# Side-chain recognition between a minibinder and a YlxR domain

The target is a YlxR domain-containing protein from Gleimia.

Target sequence: MANPVMRQCVGCHKVTDRTELVRCAYNAETDAIEVGLSHQLPGRGVWVHADPKCLQKGIRSRGFTRTLKLMDLSKTSACTVEAMQKLAADVLQYARCVLQQS

Starting minibinder: NKEKELIKKLKKLAKKLKSVMIGNKDSKEYKKDLKEEMKEIEKAAGGDLSIFGDIFYILLSAVFVVSNKETRKEFLKEVEEAEKELDEILNQ

Predicted complex (target, then binder):
């Protein structure tokens, strides 16, 4: 309970308390990378600050795709222009609705 | 050939993106247009973006921040470098 869970931001690579980051994971049902907690989207996660700079760096480096093991060409719909735009928007929206209330 | 034409299209996009990032114009409308152009290039490449190396994602990430004047300034140099790399590929 008292020990923080630390995660590395895929954008800036800073190790931070996971409560300051947004978790993303691959959803096989939608073939997309989505924002979601571990019990909602089980499996491997990637963590990022809800900040345009961190999102840009993560996308630029292909960090979301690489961390989630989606470099296989058969999963290209999760890595498209539209998919990356939607993911970035969803991360910022989640932070606005959840993290901003704290 | 097809690859060369796609690289030319991406270079044009990089030049347009650079112009928007330097200017004081309302960038929300340009962001939408730039995103649509990237989607067209992606479709024309058949989803295989490897011909661009990392350049496509460098530019895509810059489009994400184009509407934020403070953030986009930090990425202008990367867009300029991406344009130069595309030009070098075309002149080989």
């Amino acid at each position: 309970m008292a020990n923080p869970v630390m995660r590395q931001c895929v954008g800036c690579h800073k190790v931070t308390d996971r409560t300051e980051l947004v978790r993303c994971a691959y959803n096989a049902e939608t073939d997309a990378i989505e924002v979601g907690l571990s019990h909602q989207l089980p499996g491997r996660g990637v963590w990022v600050h809800a900040d345009p700079k961190c999102l840009q760096k993560g996308i630029r480096s292909r960090g979301f795709t690489r961390t989630l093991k989606l470099m296989d060409l058969s999963k290209t719909s999760a890595c498209t222009v539209e998919a990356m735009q939607k993911l970035a928007a969803d991360v910022l929206q989640y932070a606005r609705c959840v993290l901003q209330q704290s | 050939n097809k690859e060369k034409e796609l690289i030319k299209k991406l270079k044009k996009l990089a030049k347009k993106l650079k112009s928007v990032m330097i200017g004081n114009k309302d960038s929300k409308e340009y962001k939408k247009d730039l995103k649509e152009e990237m989607k067209e290039i992606e479709k024309a490449a058949g989803g295989d973006l490897s011909i661009f190396g990392d350049i496509f994602y460098i530019l895509l990430s810059a489009v994400f921040v184009v509407s934020n004047k403070e953030t986009r300034k930090e990425f202008l140099k990367e867009v300029e470098e991406a344009e130069k790399e595309l030009d070098e590929i075309l002149n080989q």

All structures and binding effects described here are computed, not measured.

## The contacts around target Gln56, Arg62 and Val81

The first variant of the binder is Tyr57Arg/Ser61Leu/Glu74Ala. Tyr57 lies against target Arg62 and hydrogen-bonds to the backbone of target Cys79. Ser61 hydrogen-bonds to target Gln56 and touches target Ile59 and Arg60, while Glu74 forms a salt bridge with target Lys53. In a word, the prediction is worse. No reliable pose emerges, so the new contacts are unknown, but the loss of polar pairings may contribute.

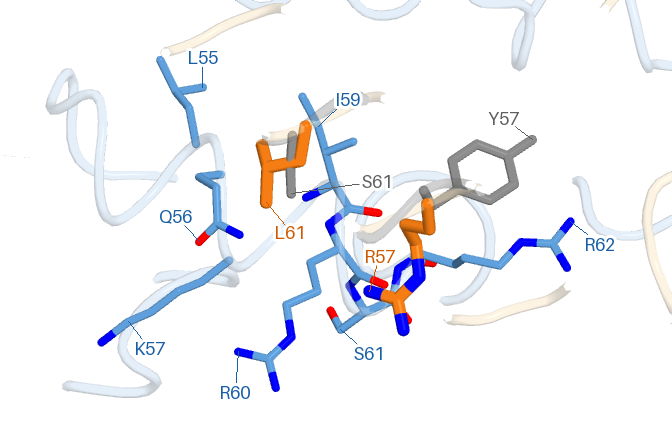
Tyr57Arg and Ser61Leu are overlaid on the earlier pose near target Gln56 and Arg62, with old side chains gray, new ones orange and target residues blue. In every panel, a dashed line is a polar contact in that particular model; only those that persist from model to model count as bonds in the text.

Lys39Ile/Glu74Asp/Glu78Leu alters salt bridges to target Glu82, Lys53 and Arg60, respectively. This variant looks like a weaker binder in the model than the starting sequence, still the working design. Its placement is uncertain, but isoleucine and leucine cannot pair with charges, which is a plausible cost.

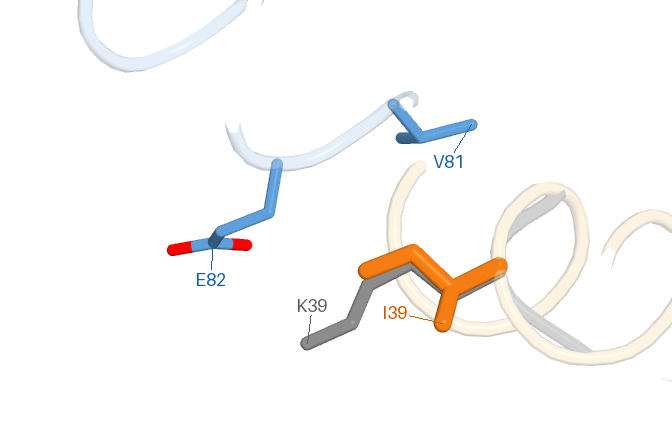
Lys39Ile is overlaid on the earlier pose beside target Val81 and Glu82.

Tyr57His/Ser61Thr/Phe75Leu changes two hydrogen-bonding residues of helix 3 and a helix 4 ring resting on target Lys53 and Gln56. The predicted effect is a looser hold. Without a dependable structure, the three contributions cannot be separated.

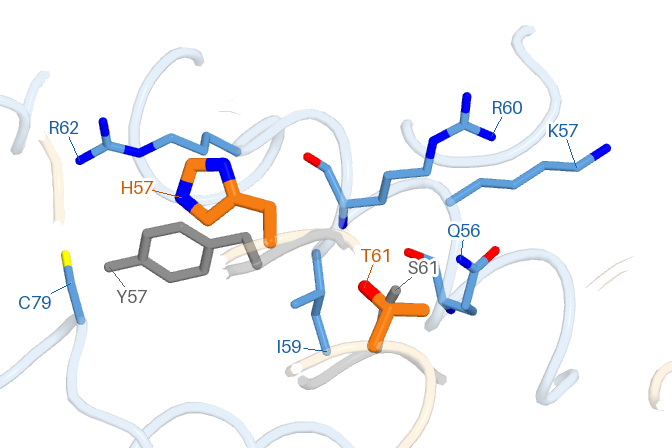
Tyr57His and Ser61Thr are superimposed near target Gln56, Arg62 and Cys79.

Tyr57Val/Ser61Ile/Val65Gly removes both hydroxyls, along with a side chain touching target Pro52 and Gln56. Computed binding is impaired, and the pose is unresolved. Lost hydrogen bonds or a helix loosened by glycine could be responsible.

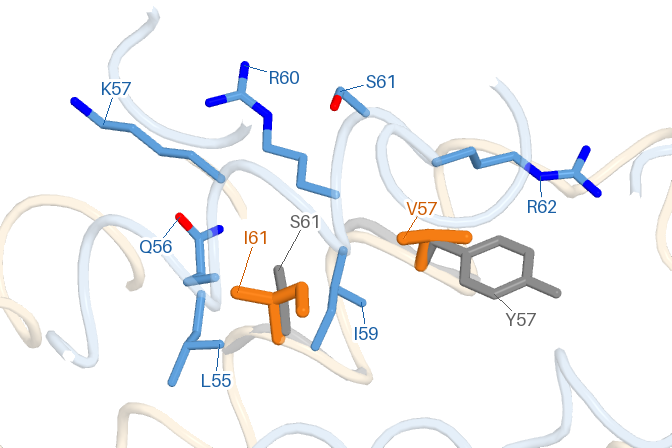
Tyr57Val and Ser61Ile are overlaid near target Gln56, Ile59 and Arg60.

In Lys39His/Leu60Val/Glu78Lys, the original leucine rests on target Val81 and Met84, and the other two residues pair with target Glu82 and Arg60. Predicted affinity goes down. The model settles on no clear complex, although Lys78 might be repelled by target Arg60.

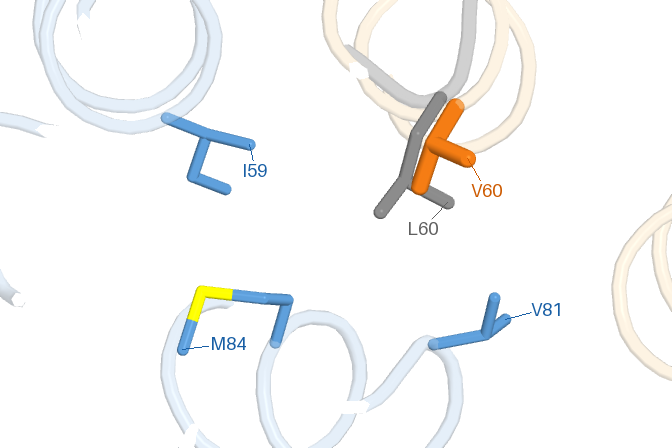
Leu60Val is superimposed beside target Ile59, Val81 and Met84.

Lys39Thr/Tyr57Leu/Ser61Thr replaces polar partners of target Glu82, Cys79 and Gln56. It leaves the modelled hold looser than that of the working design. No trustworthy contacts are available to explain why.

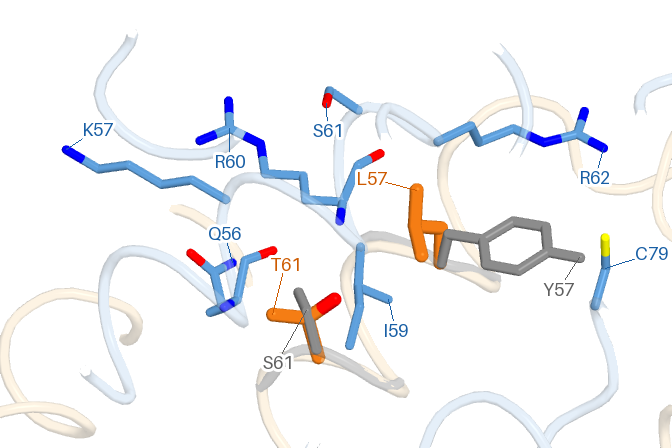
Tyr57Leu and Ser61Thr are overlaid near target Gln56, Arg62 and Cys79.

Tyr57Arg alone replaces the ring lying against target Arg62. The computed verdict is worse, with no secure pose. A positive charge probably sits poorly so close to target Arg60 and Arg62.

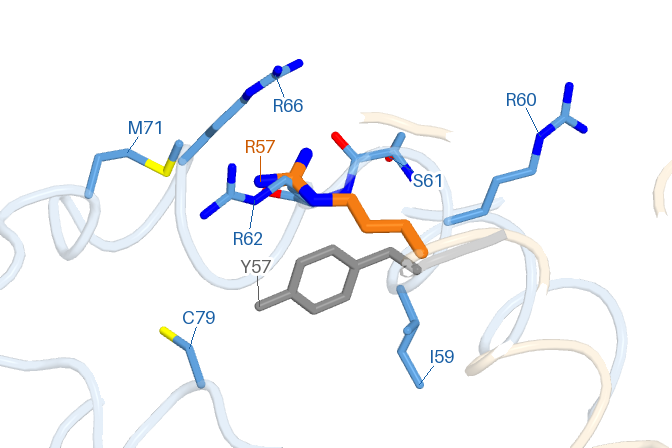
Tyr57Arg is superimposed among target Arg60, Arg62 and Arg66.

Tyr57His/Ser61Thr/Glu78Asp revisits the helix 3 pair and shortens the acid that reaches target Gln56 and Arg60. The variant looks like a poorer binder in the prediction. Its geometry is undetermined, and no single substitution can be blamed.

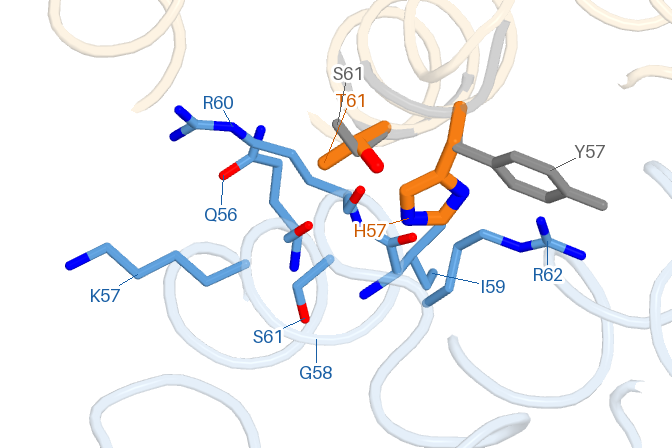
Tyr57His and Ser61Thr are overlaid beside target Gln56, Arg60 and Arg62.

## The surface at target Met84 and Gln85

Phe64Leu replaces a helix 3 ring that touches target Ile59, Met84, Gln85 and Ala88. The predicted hold becomes far tighter, and this variant is now the working design. Leucine keeps only the contacts with target Met84 and Gln85, so added contact does not explain the gain. A smaller, still hydrophobic side chain may let the helix seat more comfortably.

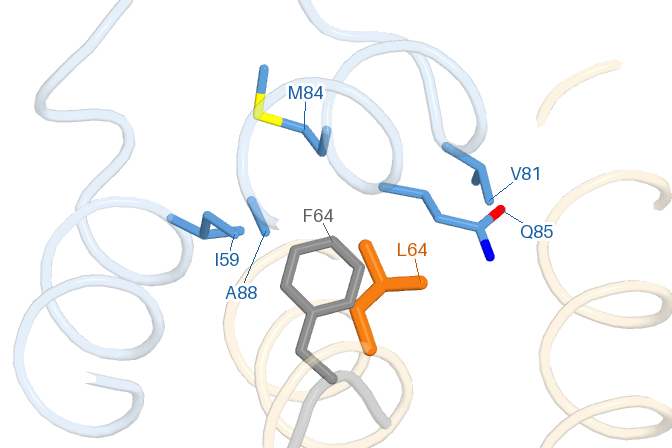
Phe64Leu is shown with target Ile59, Met84, Gln85 and Ala88.

## Target Pro52 and the charged contacts

Met38Ile/Val65Asn/Phe75His changes a methionine grazing target Val81, the valine on target Pro52 and Gln56, and the ring on that same glutamine. Predicted binding is severely impaired, with no convincing pose. Polar replacements at 65 and 75 may weaken the packing around target Gln56.

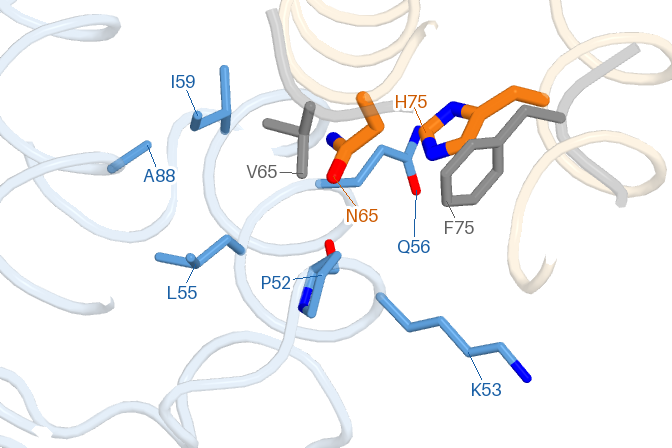
Val65Asn and Phe75His are overlaid near target Pro52, Lys53 and Gln56.

Lys39Glu/Val65Leu/Glu78Val enlarges that valine and replaces the salt-bridge partners of target Glu82 and Arg60. Expected affinity drops sharply. The binder cannot be placed reliably, but both bridges are forfeited, and Glu39 would probably face a like charge.

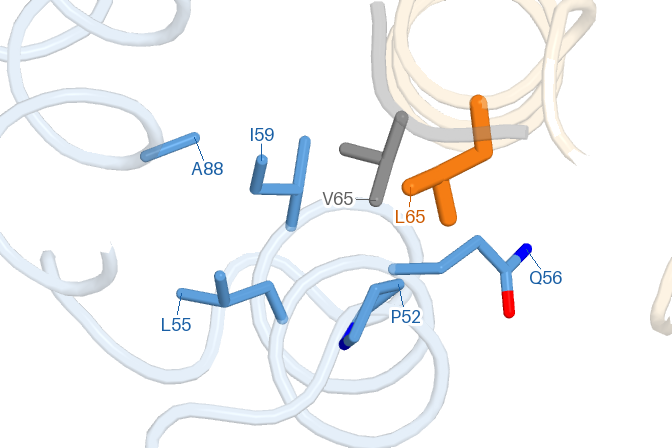
Val65Leu is superimposed beside target Pro52, Leu55 and Gln56.

Asp54Ser/Val65Leu/Thr71Trp combines the same enlargement with changes to an aspartate bridging target Arg62 and Arg66 and a threonine just brushing target Lys53. It leaves the computed hold far looser and the pose in doubt. Lost charge pairing and added bulk are both possible causes.

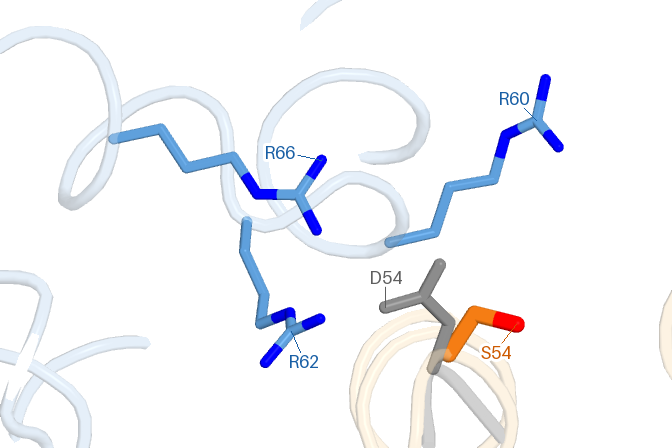
Asp54Ser is overlaid near target Arg60, Arg62 and Arg66.

## Target Gln85 and the stretch from Ile59 to Arg62

Lys35Arg/Ile58Gln/Glu78Asp spans three helices. Lys35 touches target Val81 and hydrogen-bonds to target Gln85, Ile58 leans on target Arg60, and Glu78 engages target Gln56 and Arg60. The prediction, in short, is better, and all three substitutions join the working design. Arg35 retains the hydrogen bond, Gln58 only skims target Arg60, and Asp78 keeps the salt bridge but not the bond to target Gln56. Elsewhere, binder Val65 leaves target Pro52, and binder Glu36 no longer lies close to target Glu82. Relief of that repulsion may help, though no substitution can take individual credit.

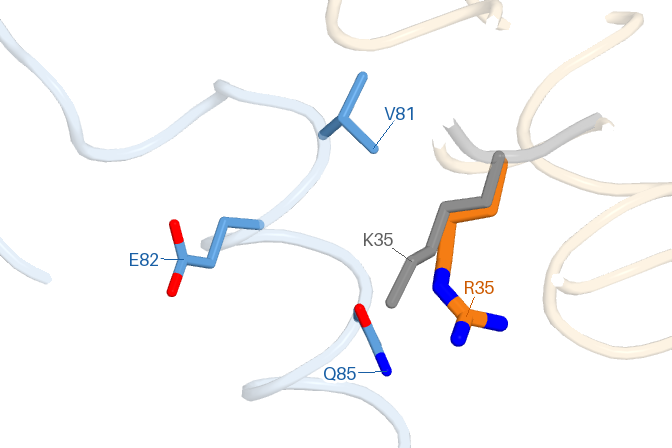
Lys35Arg is shown with target Val81, Glu82 and Gln85.

Next comes Tyr57Gln/Asn68Asp/Phe75Ile. Tyr57 now touches target Ile59, Arg60 and Arg62 while bonding to target Cys79, loop residue Asn68 has no steady partner, and Phe75 rests on target Gln56. The variant looks like a stronger binder in the model and becomes the working design. Gln57 keeps the tyrosine's packing partners but bonds to the backbone of target Ile59 instead. Asp68 reaches target Pro52, and Ile75 stays on target Gln56. Binder Met38, Val65 and Glu74 gain packing against target Val81, Pro52 and Lys53, respectively, while Arg35 loses its hydrogen bond and Lys39 its packing against target Glu82. The benefit may come from this broader adjustment of the fit.

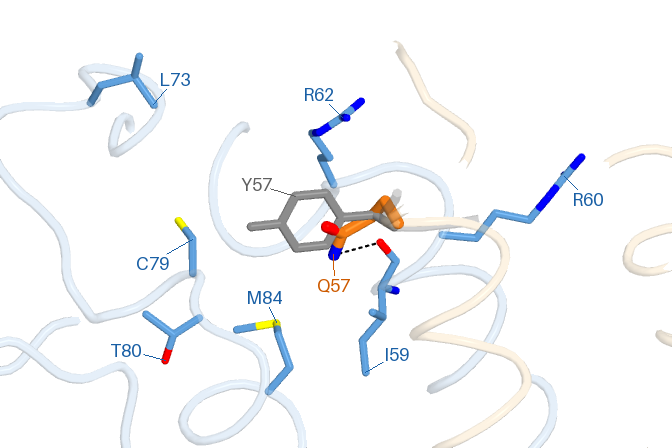
Tyr57Gln is shown with target Ile59, Arg60, Arg62 and Cys79.

Gly53Val adds a side chain to a binder loop residue whose backbone hydrogen-bonds to target Arg62. Modelled binding is greatly impaired, and no credible pose remains. The loop probably needs a backbone shape that is easy for glycine and difficult for branched valine.

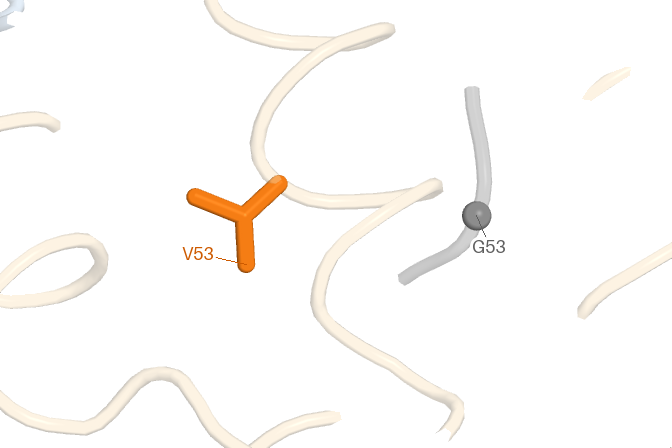
Gly53Val is overlaid on the earlier pose, with no target residue close enough to be drawn.

Arg35Lys/Gln57Pro/Ile75Phe restores the original residues facing target Gln85 and Gln56 and replaces the glutamine bonded to target Ile59. Predicted affinity falls steeply. Lys35 touches target Val81 and bonds to target Gln85, and Phe75 meets target Gln56 and Arg60. Pro57 keeps both neighbouring target arginines but loses target Ile59. Binder Leu60 and Leu64 gain contacts, but Ser61 loses its hydrogen bond, and Met38 and Val65 part from target Val81 and Pro52. Proline is the likeliest cause, since it cannot donate a hydrogen bond and may distort helix 3, but it is not tested alone.

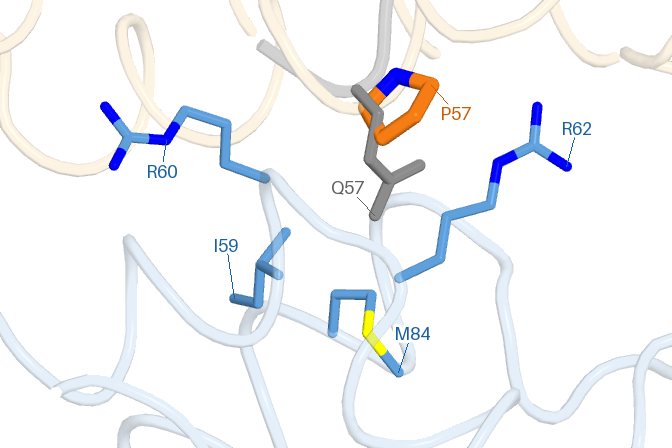
Gln57Pro is shown with target Ile59, Arg60, Arg62 and Met84.

## The whole interface

The best design carries Lys35Arg/Tyr57Gln/Ile58Gln/Phe64Leu/Asn68Asp/Phe75Ile/Glu78Asp. It has a confidently modelled interface and is predicted to bind far better than the start.

Final sequence: NKEKELIKKLKKLAKKLKSVMIGNKDSKEYKKDLREEMKEIEKAAGGDLSIFGDIFQQLLSAVLVVSDKETRKEILKDVEEAEKELDEILNQ

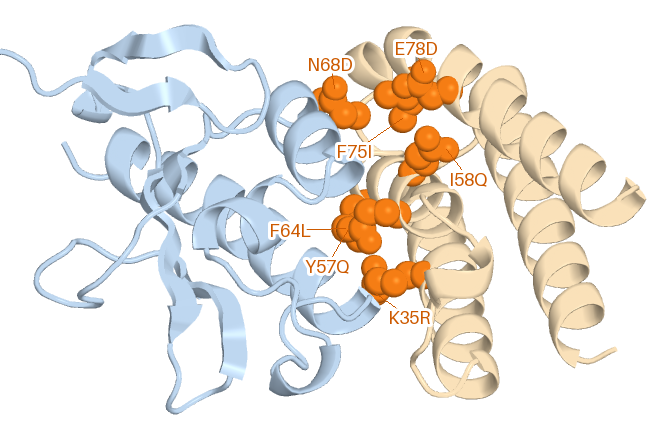
The final complex shows the target in pale blue and the binder in pale orange, with side chains that differ from the start as orange spheres.

Single substitutions give the clearest guidance. The predictions favor leucine over phenylalanine at binder position 64, against target Met84 and Gln85. Near target Arg62, they favor keeping glycine at 53 and avoiding arginine at 57.

The remaining preferences are inferred from grouped changes and modelled contacts. Target Val81 is covered by the binder's hydrophobic Met38, Phe56 and Leu60, with Glu42 bonding to its backbone. Target Gln56 suits a small hydrogen-bonding serine at 61, flanked by nonpolar Val65 and Ile75, and neutral glutamine at 57 reaches the backbone of target Ile59. The favored charges are complementary: lysine at 39 for target Glu82, and acids at 54, 74 and 78 for target Arg62, Lys53 and Arg60. The predictions argue against removing or reversing those charges, enlarging residues 61 or 65, and introducing proline or glycine into helix 3.